A surface of exposed hydrocarbon bordered by long charged side chains poses a chemical problem: a binder must cover the oily part without stranding the charges away from water. Here that surface, formed by helices, strands and loops, belongs to the putative nuclease HARBI1 from Strongyloidea, and the binder is a nanobody. All structures and effects on binding described here are computed predictions, not laboratory measurements.

Target sequence: MVGAIDGTHVKIIAPRESEDSYVSRKGYHSINVGAIADLDTKFLWISVAFPGKALDSRVFRSNVLYRDFSAGRKQGVLLGDSAYRLENFLLKPYLGDRMTEPQRRFTEALQRGRVCVGRAFEALKRQFLSLHTELQYDPESAAKIINAAVCLRNLCIATSERVH

Starting nanobody: EVQLQESGGGLVQAGGSLRLSCAASGRTFSLFIMGWFRQAPGKEREFVAEIFWYPDTTYYADSVKGRFTISRDNAKNTVYLQMNSLKPEDTAVYYCAAILIRDLGVAYWGQGTQVTVSS

The predicted pose of the binder on its target:
């Protein structure tokens, strides 16, 4: 598995239970959707289980996918932002003004490879406007809707590739 | 545990071309960055080119830009250096290198292949 990893927030109405957990850092209620996308903006992995208060790194590190990569059961590489932990399978940019030339080249290449996950989220929310606005559902139902939308987005990508 | 084997070196006249190959074997899935370095007699080893296999991004030393092209075949775990418009100053031993992401240092070197450009 090779792709870029990031999170996006999908707004929901205030849930009846555990409301505080769903308040994002920007003050609205959300699910923190973790995803991995490839260069064709296809979703390779998605997490819809975490409330909006959860950090992107926690969403990933709590998942079976993280354990499979760490144990060597799954091979590949993920391109993350600086908030993720550096791992043998997860790359992150260097920060600051004092980068060596190799560090600068590495960070530039990484950022080029990470554009795709942002584009994947934008395309998803553009195709399914309710993911851009606010889902009028409890967290469990919202998670099912998000998962279905991602599957349909991937299907649309697959049907567009049928012609040479 | 990574092994690198260069090939394709030789003697060529100025203005000529050569293609170097580097086959990687062993635990290669952890190698993001492959590169070429060269060492002329009496000089320090210098950077020539590097390639990131994902995304497919390349970098070159100023002295070889426009003349050399690095490429990679991920299915074969092989890196190539196409050298065009060769000059006598390109004469060196060329080394394939595998660069670790964690410190961006060279972890594995090939044995080297001699390139000699006659005037």
């Amino acid at each position: 598995m090779v792709g870029a990893i990031d999170g996006t927030h999908v707004k929901i109405i205030a849930p009846r239970e555990s409301e505080d957990s769903y308040v994002s850092r920007k003050g609205y209620h959300s699910i923190n959707v973790g995803a991995i996308a490839d260069l064709d903006t296809k979703f390779l992995w998605i997490s819809v289980a975490f409330p909006g208060k959860a950090l992107d790194s926690r969403v990933f590190r709590s998942n079976v996918l993280y354990r499979d990569f760490s144990a060597g059961r799954k091979q590949g590489v993920l391109l993350g932002d600086s908030a993720y932990r550096l791992e043998n399978f997860l790359l992150k940019p260097y920060l600051g003004d004092r980068m060596t030339e190799p560090q600068r080249r590495f960070t530039e290449a990484l950022q080029r490879g990470r554009v795709c996950v942002g584009r994947a989220f934008e395309a998803l929310k553009r195709q399914f406007l309710s993911l851009h606005t606010e889902l009028q559902y409890d967290p469990e139902s919202a998670a099912k809707i998000i998962n279905a939308a991602v599957c349909l987005r991937n299907l649309c990508i697959a049907t567009s590739e049928r012609v040479h | 545990e990574v092994q690198l084997q260069e090939s394709g070196g030789g003697l060529v006249q100025a203005g000529g071309s050569l293609r170097l190959s580097c086959a990687a074997s062993g635990r290669t899935f952890s190698l993001f960055i492959m590169g070429w370095f060269r060492q002329a007699p009496g000089k320090e080893r210098e950077f020539v080119a590097e390639i990131f296999w994902y995304p497919d991004t390349t970098y070159y030393a100023d002295s070889v830009k426009g003349r050399f092209t690095i490429s990679r075949d991920n299915a074969k775990n092989t890196v190539y250096l196409q050298m065009n418009s060769l000059k006598p100053e390109d004469t060196a031993v060329y080394y394939c290198a595998a660069i670790l992401i964690r410190d961006l240092g060279v972890a594995y070197w090939g044995q080297g292949t001699q390139v000699t450009v006659s005037s």

Residues are numbered sequentially along each chain, without an antibody numbering scheme. Substitutions are always in the nanobody. Each candidate is built from and compared with the incumbent, the best design so far, which changes only when outperformed.

What does W53M/Y59Q do in CDR2?

Result: The candidate underperforms badly in silico. W53 touches target V2, while Y59 lies against target R105 and hydrogen-bonds to its backbone and to E108. With both rings replaced, the nanobody cannot be placed reliably, and neither substitution can be singled out.

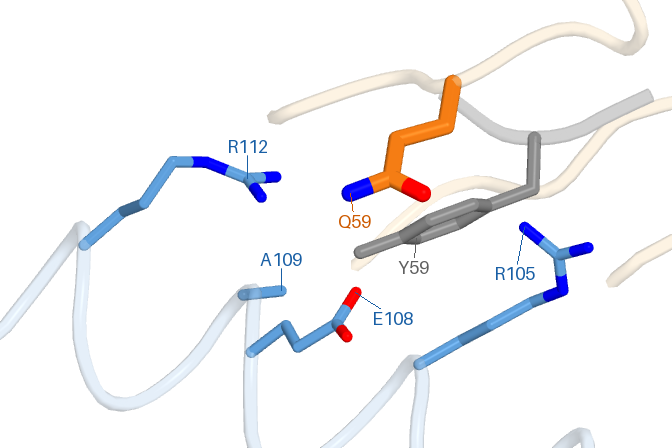
Y59Q near target R105, E108, A109 and R112, with the old side chain gray, the new one orange and target residues blue. Here and below, any dashes link polar atoms that lie close in one sampled model; a bond that most other predictions lack is treated as absent in the text.

How does F52L, also in CDR2, fare?

Result: It falls far short in silico. F52 rests against target F106 and A109, whereas the leucine version has no dependable binding geometry. Leucine is hydrophobic too, so the ring's size or flatness probably matters.

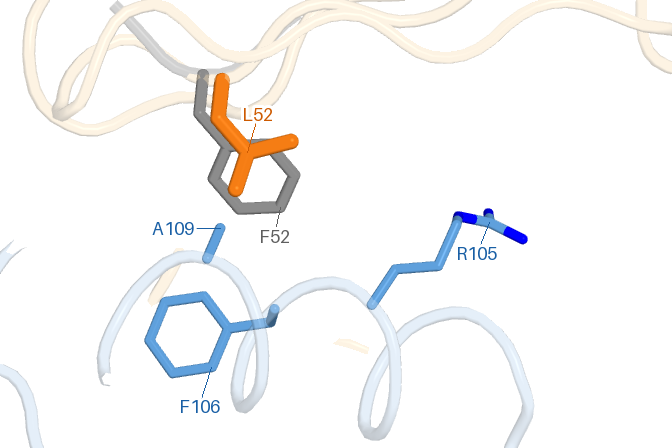
F52L beside target R105, F106 and A109.

What about Y59R?

Result: Arginine underperforms by a wide margin in silico, and its placement is uncertain. It could in principle pair with target E108, but it removes the ring lying against target R105 and may bring like charges together.

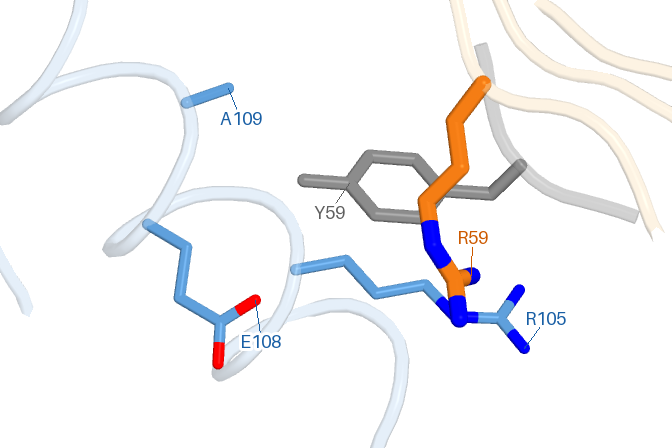
Y59R with target R105, E108 and A109.

And Y59F?

Result: This candidate outperforms the start in silico and becomes the incumbent. The tyrosine's hydrogen bonds disappear, but F59 lies against target R105, E108 and A109, and binder F52 also reaches R105. The ring, covering the hydrocarbon stems of charged residues, appears more useful than the hydroxyl.

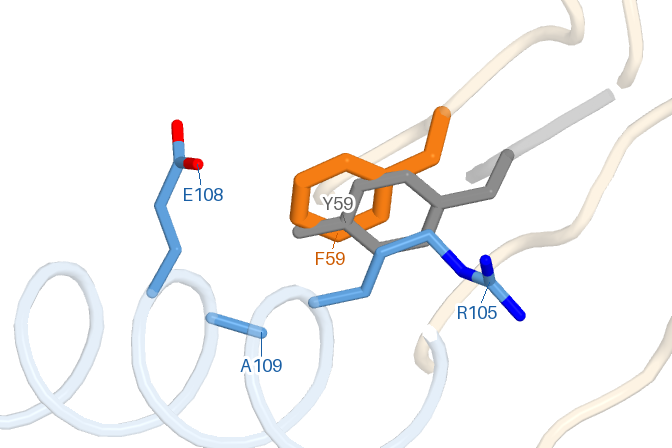
Y59F alongside target R105, E108 and A109.

What follows from T57R in CDR2 with A107L in CDR3?

Result: T57R/A107L underperforms severely in silico, with no trustworthy arrangement of the complex. T57 sits against target A109 and R112, while binder A107 makes no lasting contact. Repulsion from R112 is plausible, but the leucine may contribute.

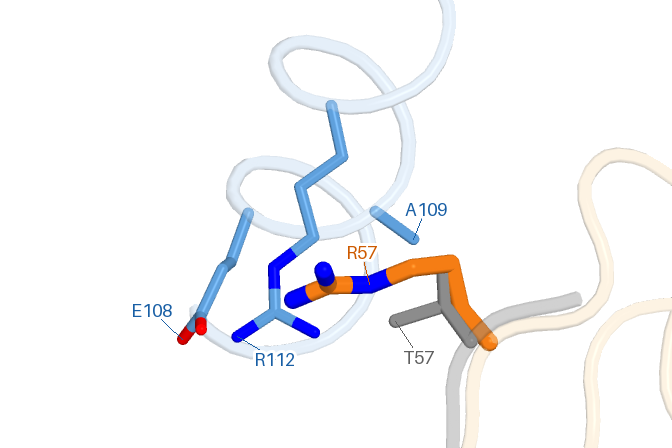
T57R, laid onto the earlier pose, near target E108, A109 and R112.

How does F52Y/L104Y compare?

Result: In silico, it underperforms heavily. Y52 keeps target F106 and A109 and hydrogen-bonds to the F106 backbone, but loses R105. In CDR3, L104 touches target Y94, P102, Q103 and F106; Y104 retains only P102. Lost nonpolar contact may outweigh the added hydrogen bonding.

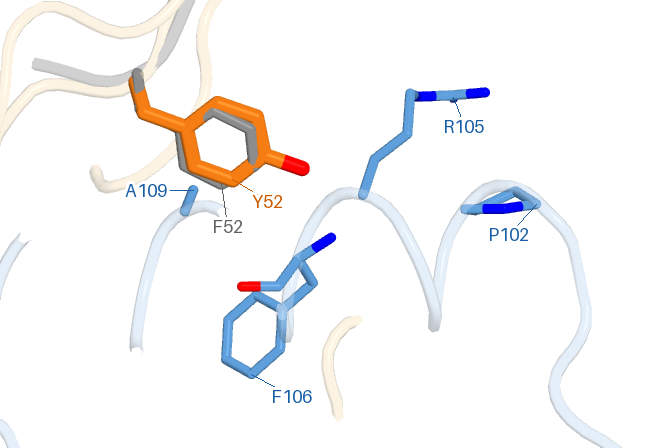
F52Y among target P102, R105, F106 and A109.

What happens with P55G/F59K in CDR2?

Result: The pair trails far behind in silico and yields no reliable complex. P55 meets target R112 and G113, and F59 covers target R105, E108 and A109. Glycine may loosen the loop, and lysine puts a positive charge near R105, but their effects cannot be separated.

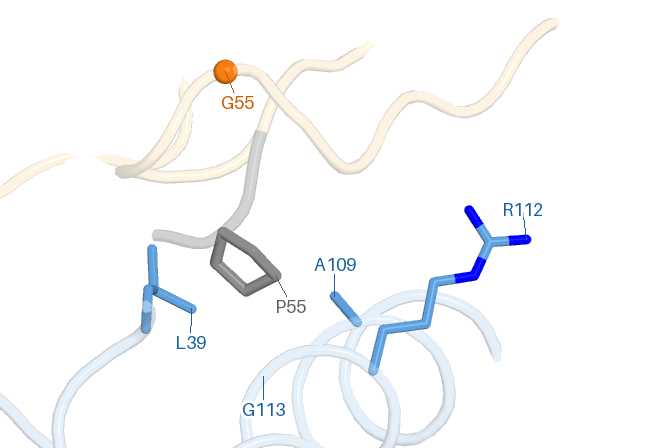
P55G, laid onto the earlier pose, with target L39, A109, R112 and G113.

What of F32I in CDR1 with Y54P in CDR2?

Result: F32I/Y54P outperforms the incumbent in silico and replaces it, carrying Y59F forward. I32 touches target V77, where F32 had no steady partner in the previous incumbent. P54 keeps target L39 but gives up the tyrosine's contacts with V2 and L79, and binder P55 leaves R112 and G113. Meanwhile, binder W53 trades target V77 for L79, L91 and F106. Better burial of the tryptophan may explain the gain, though neither substitution can claim it alone.

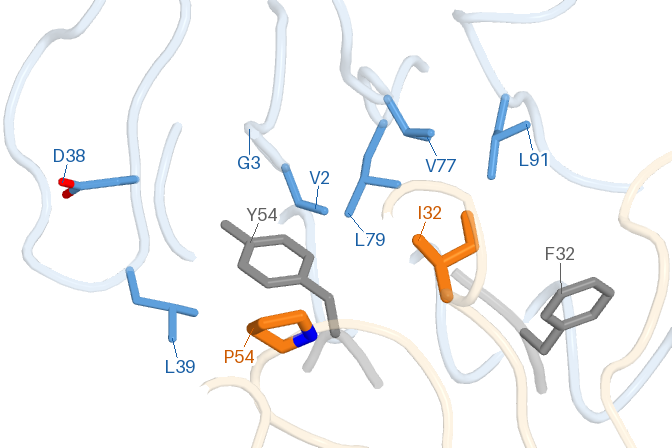
Y54P and F32I with target V2, G3, D38, L39, V77, L79 and L91.

Where does T57I/A107D stand?

Result: It underperforms in silico. I57 keeps the threonine's partners, target A109 and R112, and D107, like the alanine, has no steady contact. Binder W53 loses its hydrogen bond to the target A109 backbone, suggesting an indirect cost.

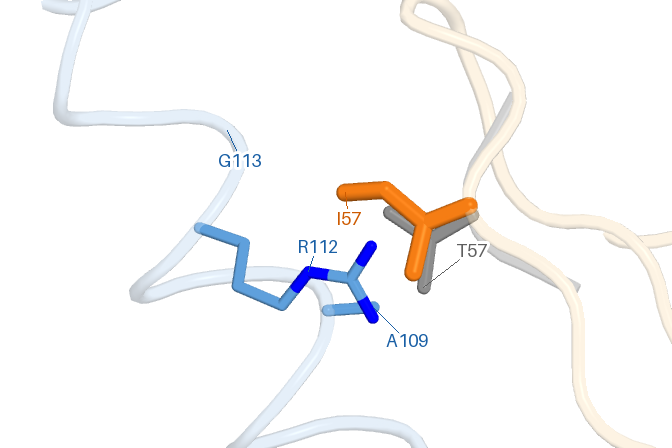
T57I beside target A109, R112 and G113.

What does A107D do alone?

Result: Alone, it underperforms sharply in silico, and the binding geometry becomes uncertain. A107 has no steady target partner, so the contacts explain neither this loss nor why it is milder alongside T57I.

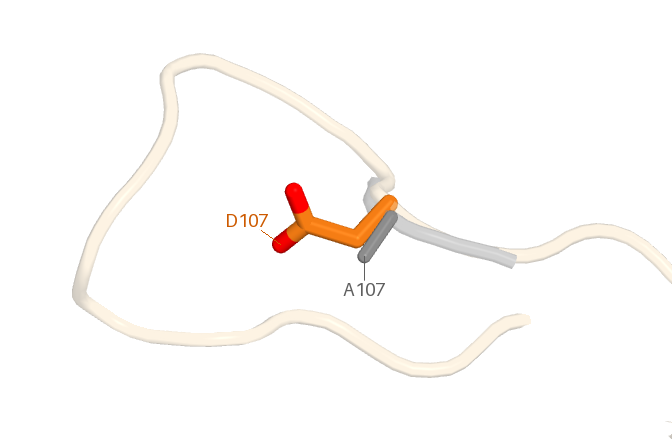
A107D, laid onto the earlier pose, with no target residue close enough to draw.

What if T57I accompanies a CDR1 substitution, in F29S/T57I?

Result: The combination underperforms greatly in silico. The small serine loses F29's contact with target Q75, while I57 again keeps A109 and R112. Binder W53 also parts from target L79, L91 and F106. F29 may help brace the interface, though it is not tested alone.

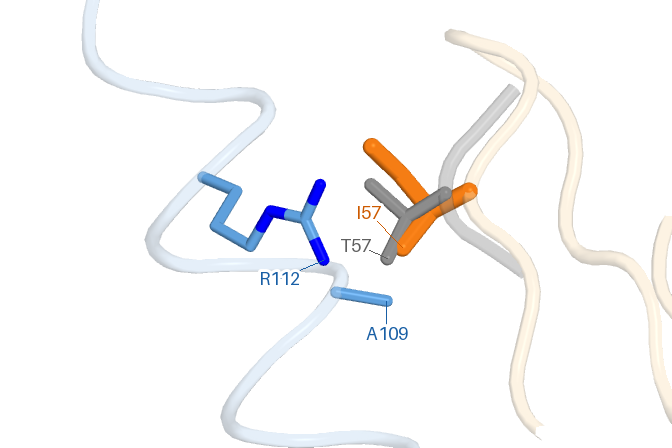
T57I next to target A109 and R112.

How does W53L fare?

Result: Leucine underperforms tryptophan in silico. W53 spans target V2, L79, L91, F106, A109 and L110 and hydrogen-bonds to the A109 backbone; L53 reaches only V2 and V77. Leucine seems too small for this hydrophobic patch, and its side chain cannot donate a hydrogen bond.

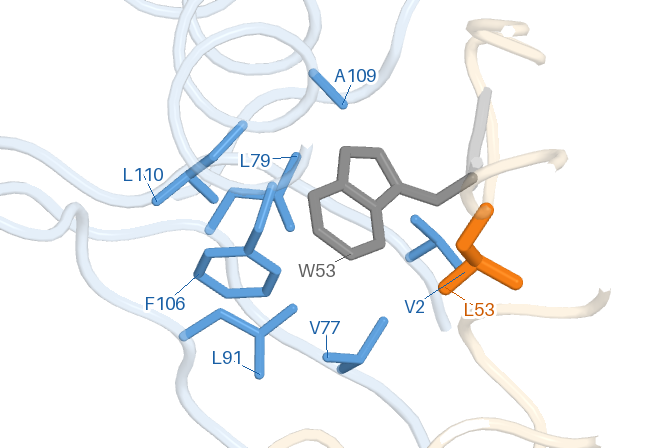
W53L amid target V2, V77, L79, L91, F106, A109 and L110.

What comes of P55V with the CDR3 substitution I99A?

Result: P55V/I99A underperforms in silico. V55 keeps the proline's contact with target L39 and adds G113, while position 99 has no steady partner either way. Binder W53 loses target L79, L91 and F106, perhaps because one or both substitutions alter its support.

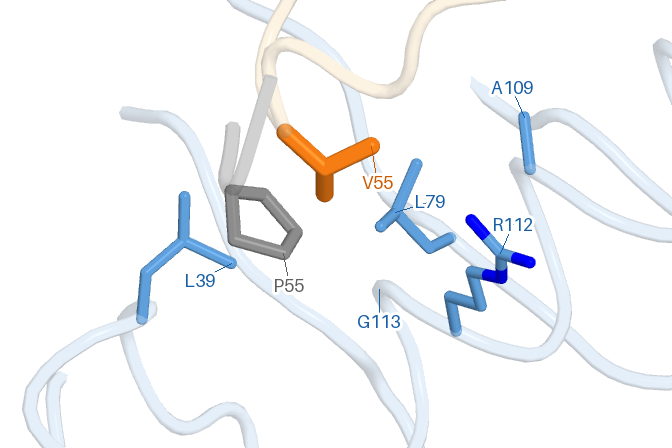
P55V with target L39, L79, A109, R112 and G113.

What is the effect of P54A?

Result: Alanine underperforms proline in silico. It loses target L39 and only grazes V2 and L79. Binder W53 loses target L91, F106 and its hydrogen bond to A109, suggesting that proline's restricted backbone helps position its neighbor.

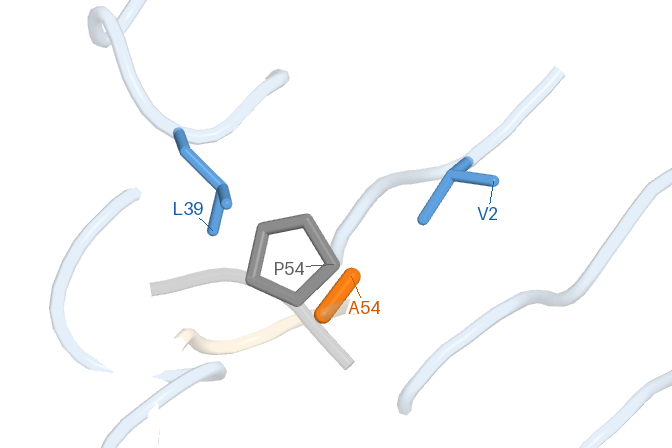
P54A near target V2 and L39.

How about I33K in CDR1 together with F59Q?

Result: I33K/F59Q underperforms drastically in silico, with no credible placement. In the incumbent, I33 touches target F106, and F59 covers R105 and E108. Both become polar, and either change could spoil the nonpolar fit.

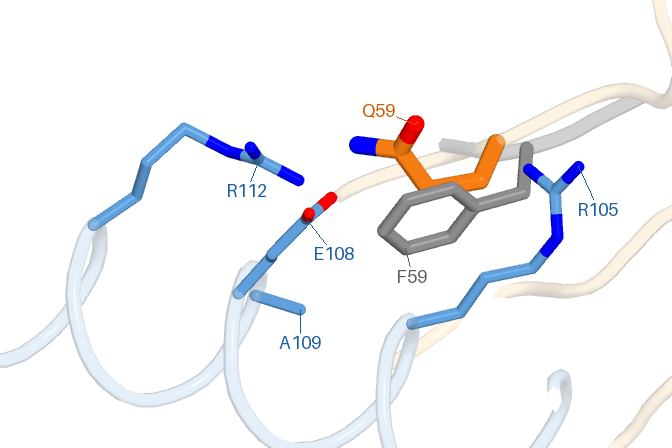
F59Q with target R105, E108, A109 and R112.

And I33M?

Result: Methionine underperforms in silico. It fails to keep the isoleucine's contact with target F106, while binder I32 moves from V77 to L91 and W53 loses L79 and L91. Isoleucine's compact, branched shape may fit better than a flexible chain.

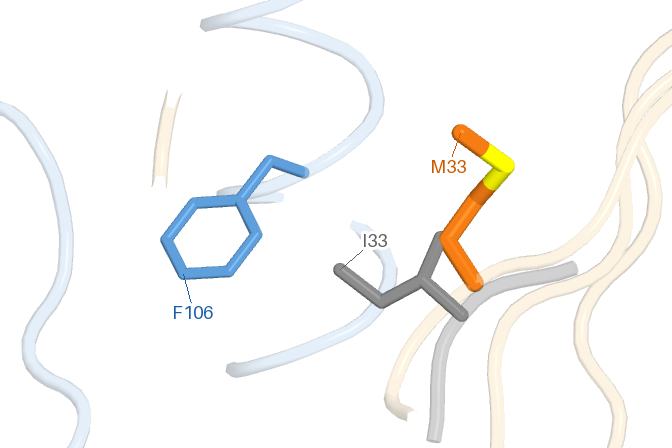
I33M beside target F106.

What does P55F/F59L bring?

Result: This pair underperforms in silico, and the nanobody shifts on the target. F55 extends beyond target L39 to V2, G3, L79, G113 and C116, but L59 exchanges R105 and E108 for R112. Binder E50 forms a salt bridge with R112, and F52 loses R105 and F106. The new contacts apparently do not make up for the old.

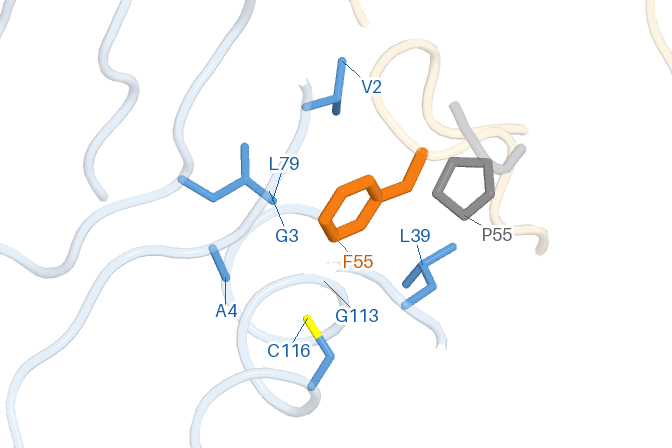
P55F, with the old binder laid onto the new pose, among target V2, G3, A4, L39, L79, G113 and C116.

What happens with P54G?

Result: Glycine underperforms in silico. It loses target L39, binder I32 and I33 leave V77 and F106 respectively, and W53 loses its hydrogen bond to A109. As with alanine, a freer backbone may be the cause.

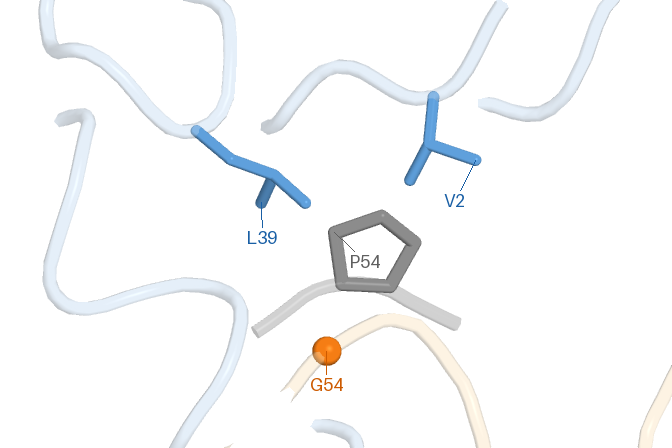
P54G near target V2 and L39.

The best design overall is F32I/Y54P/Y59F. It far outperforms the start in silico, although confidence in its predicted interface is only moderate.

Final nanobody: EVQLQESGGGLVQAGGSLRLSCAASGRTFSLIIMGWFRQAPGKEREFVAEIFWPPDTTFYADSVKGRFTISRDNAKNTVYLQMNSLKPEDTAVYYCAAILIRDLGVAYWGQGTQVTVSS

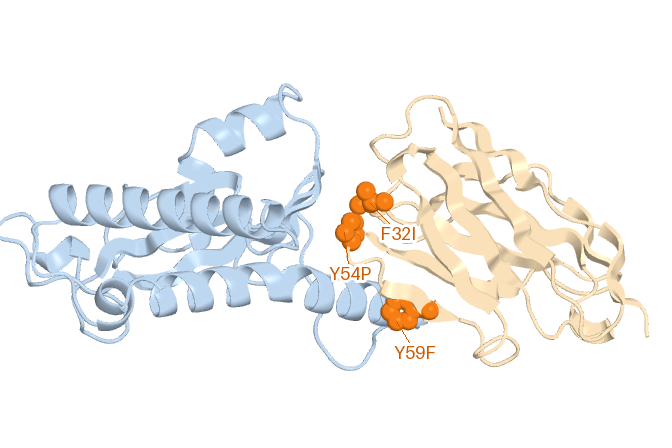
The final complex, with the target pale blue, the nanobody pale orange and side chains that differ from the start as orange spheres.

For this target, the predictions favor an aromatic CDR2: tryptophan at 53 across target L79, L91 and F106, phenylalanine at 52 against F106 and A109, and phenylalanine at 59 along R105 and E108. Proline at 54 appears to position the tryptophan, and isoleucine suits 33 beside target F106. Binder F29, I32, P55, T57 and L104 are worth retaining, though the evidence comes only from paired substitutions. Binder E50's salt bridge to target R105 and I101's contacts with L91 and F106 complete the core but are untested.

The predictions disfavor leucine at 52 or 53, a positive charge at 59, alanine or glycine at 54, and aspartate at 107. Added contacts offer little predicted benefit when they come at the expense of W53's burial or the rings' hold on the target helix.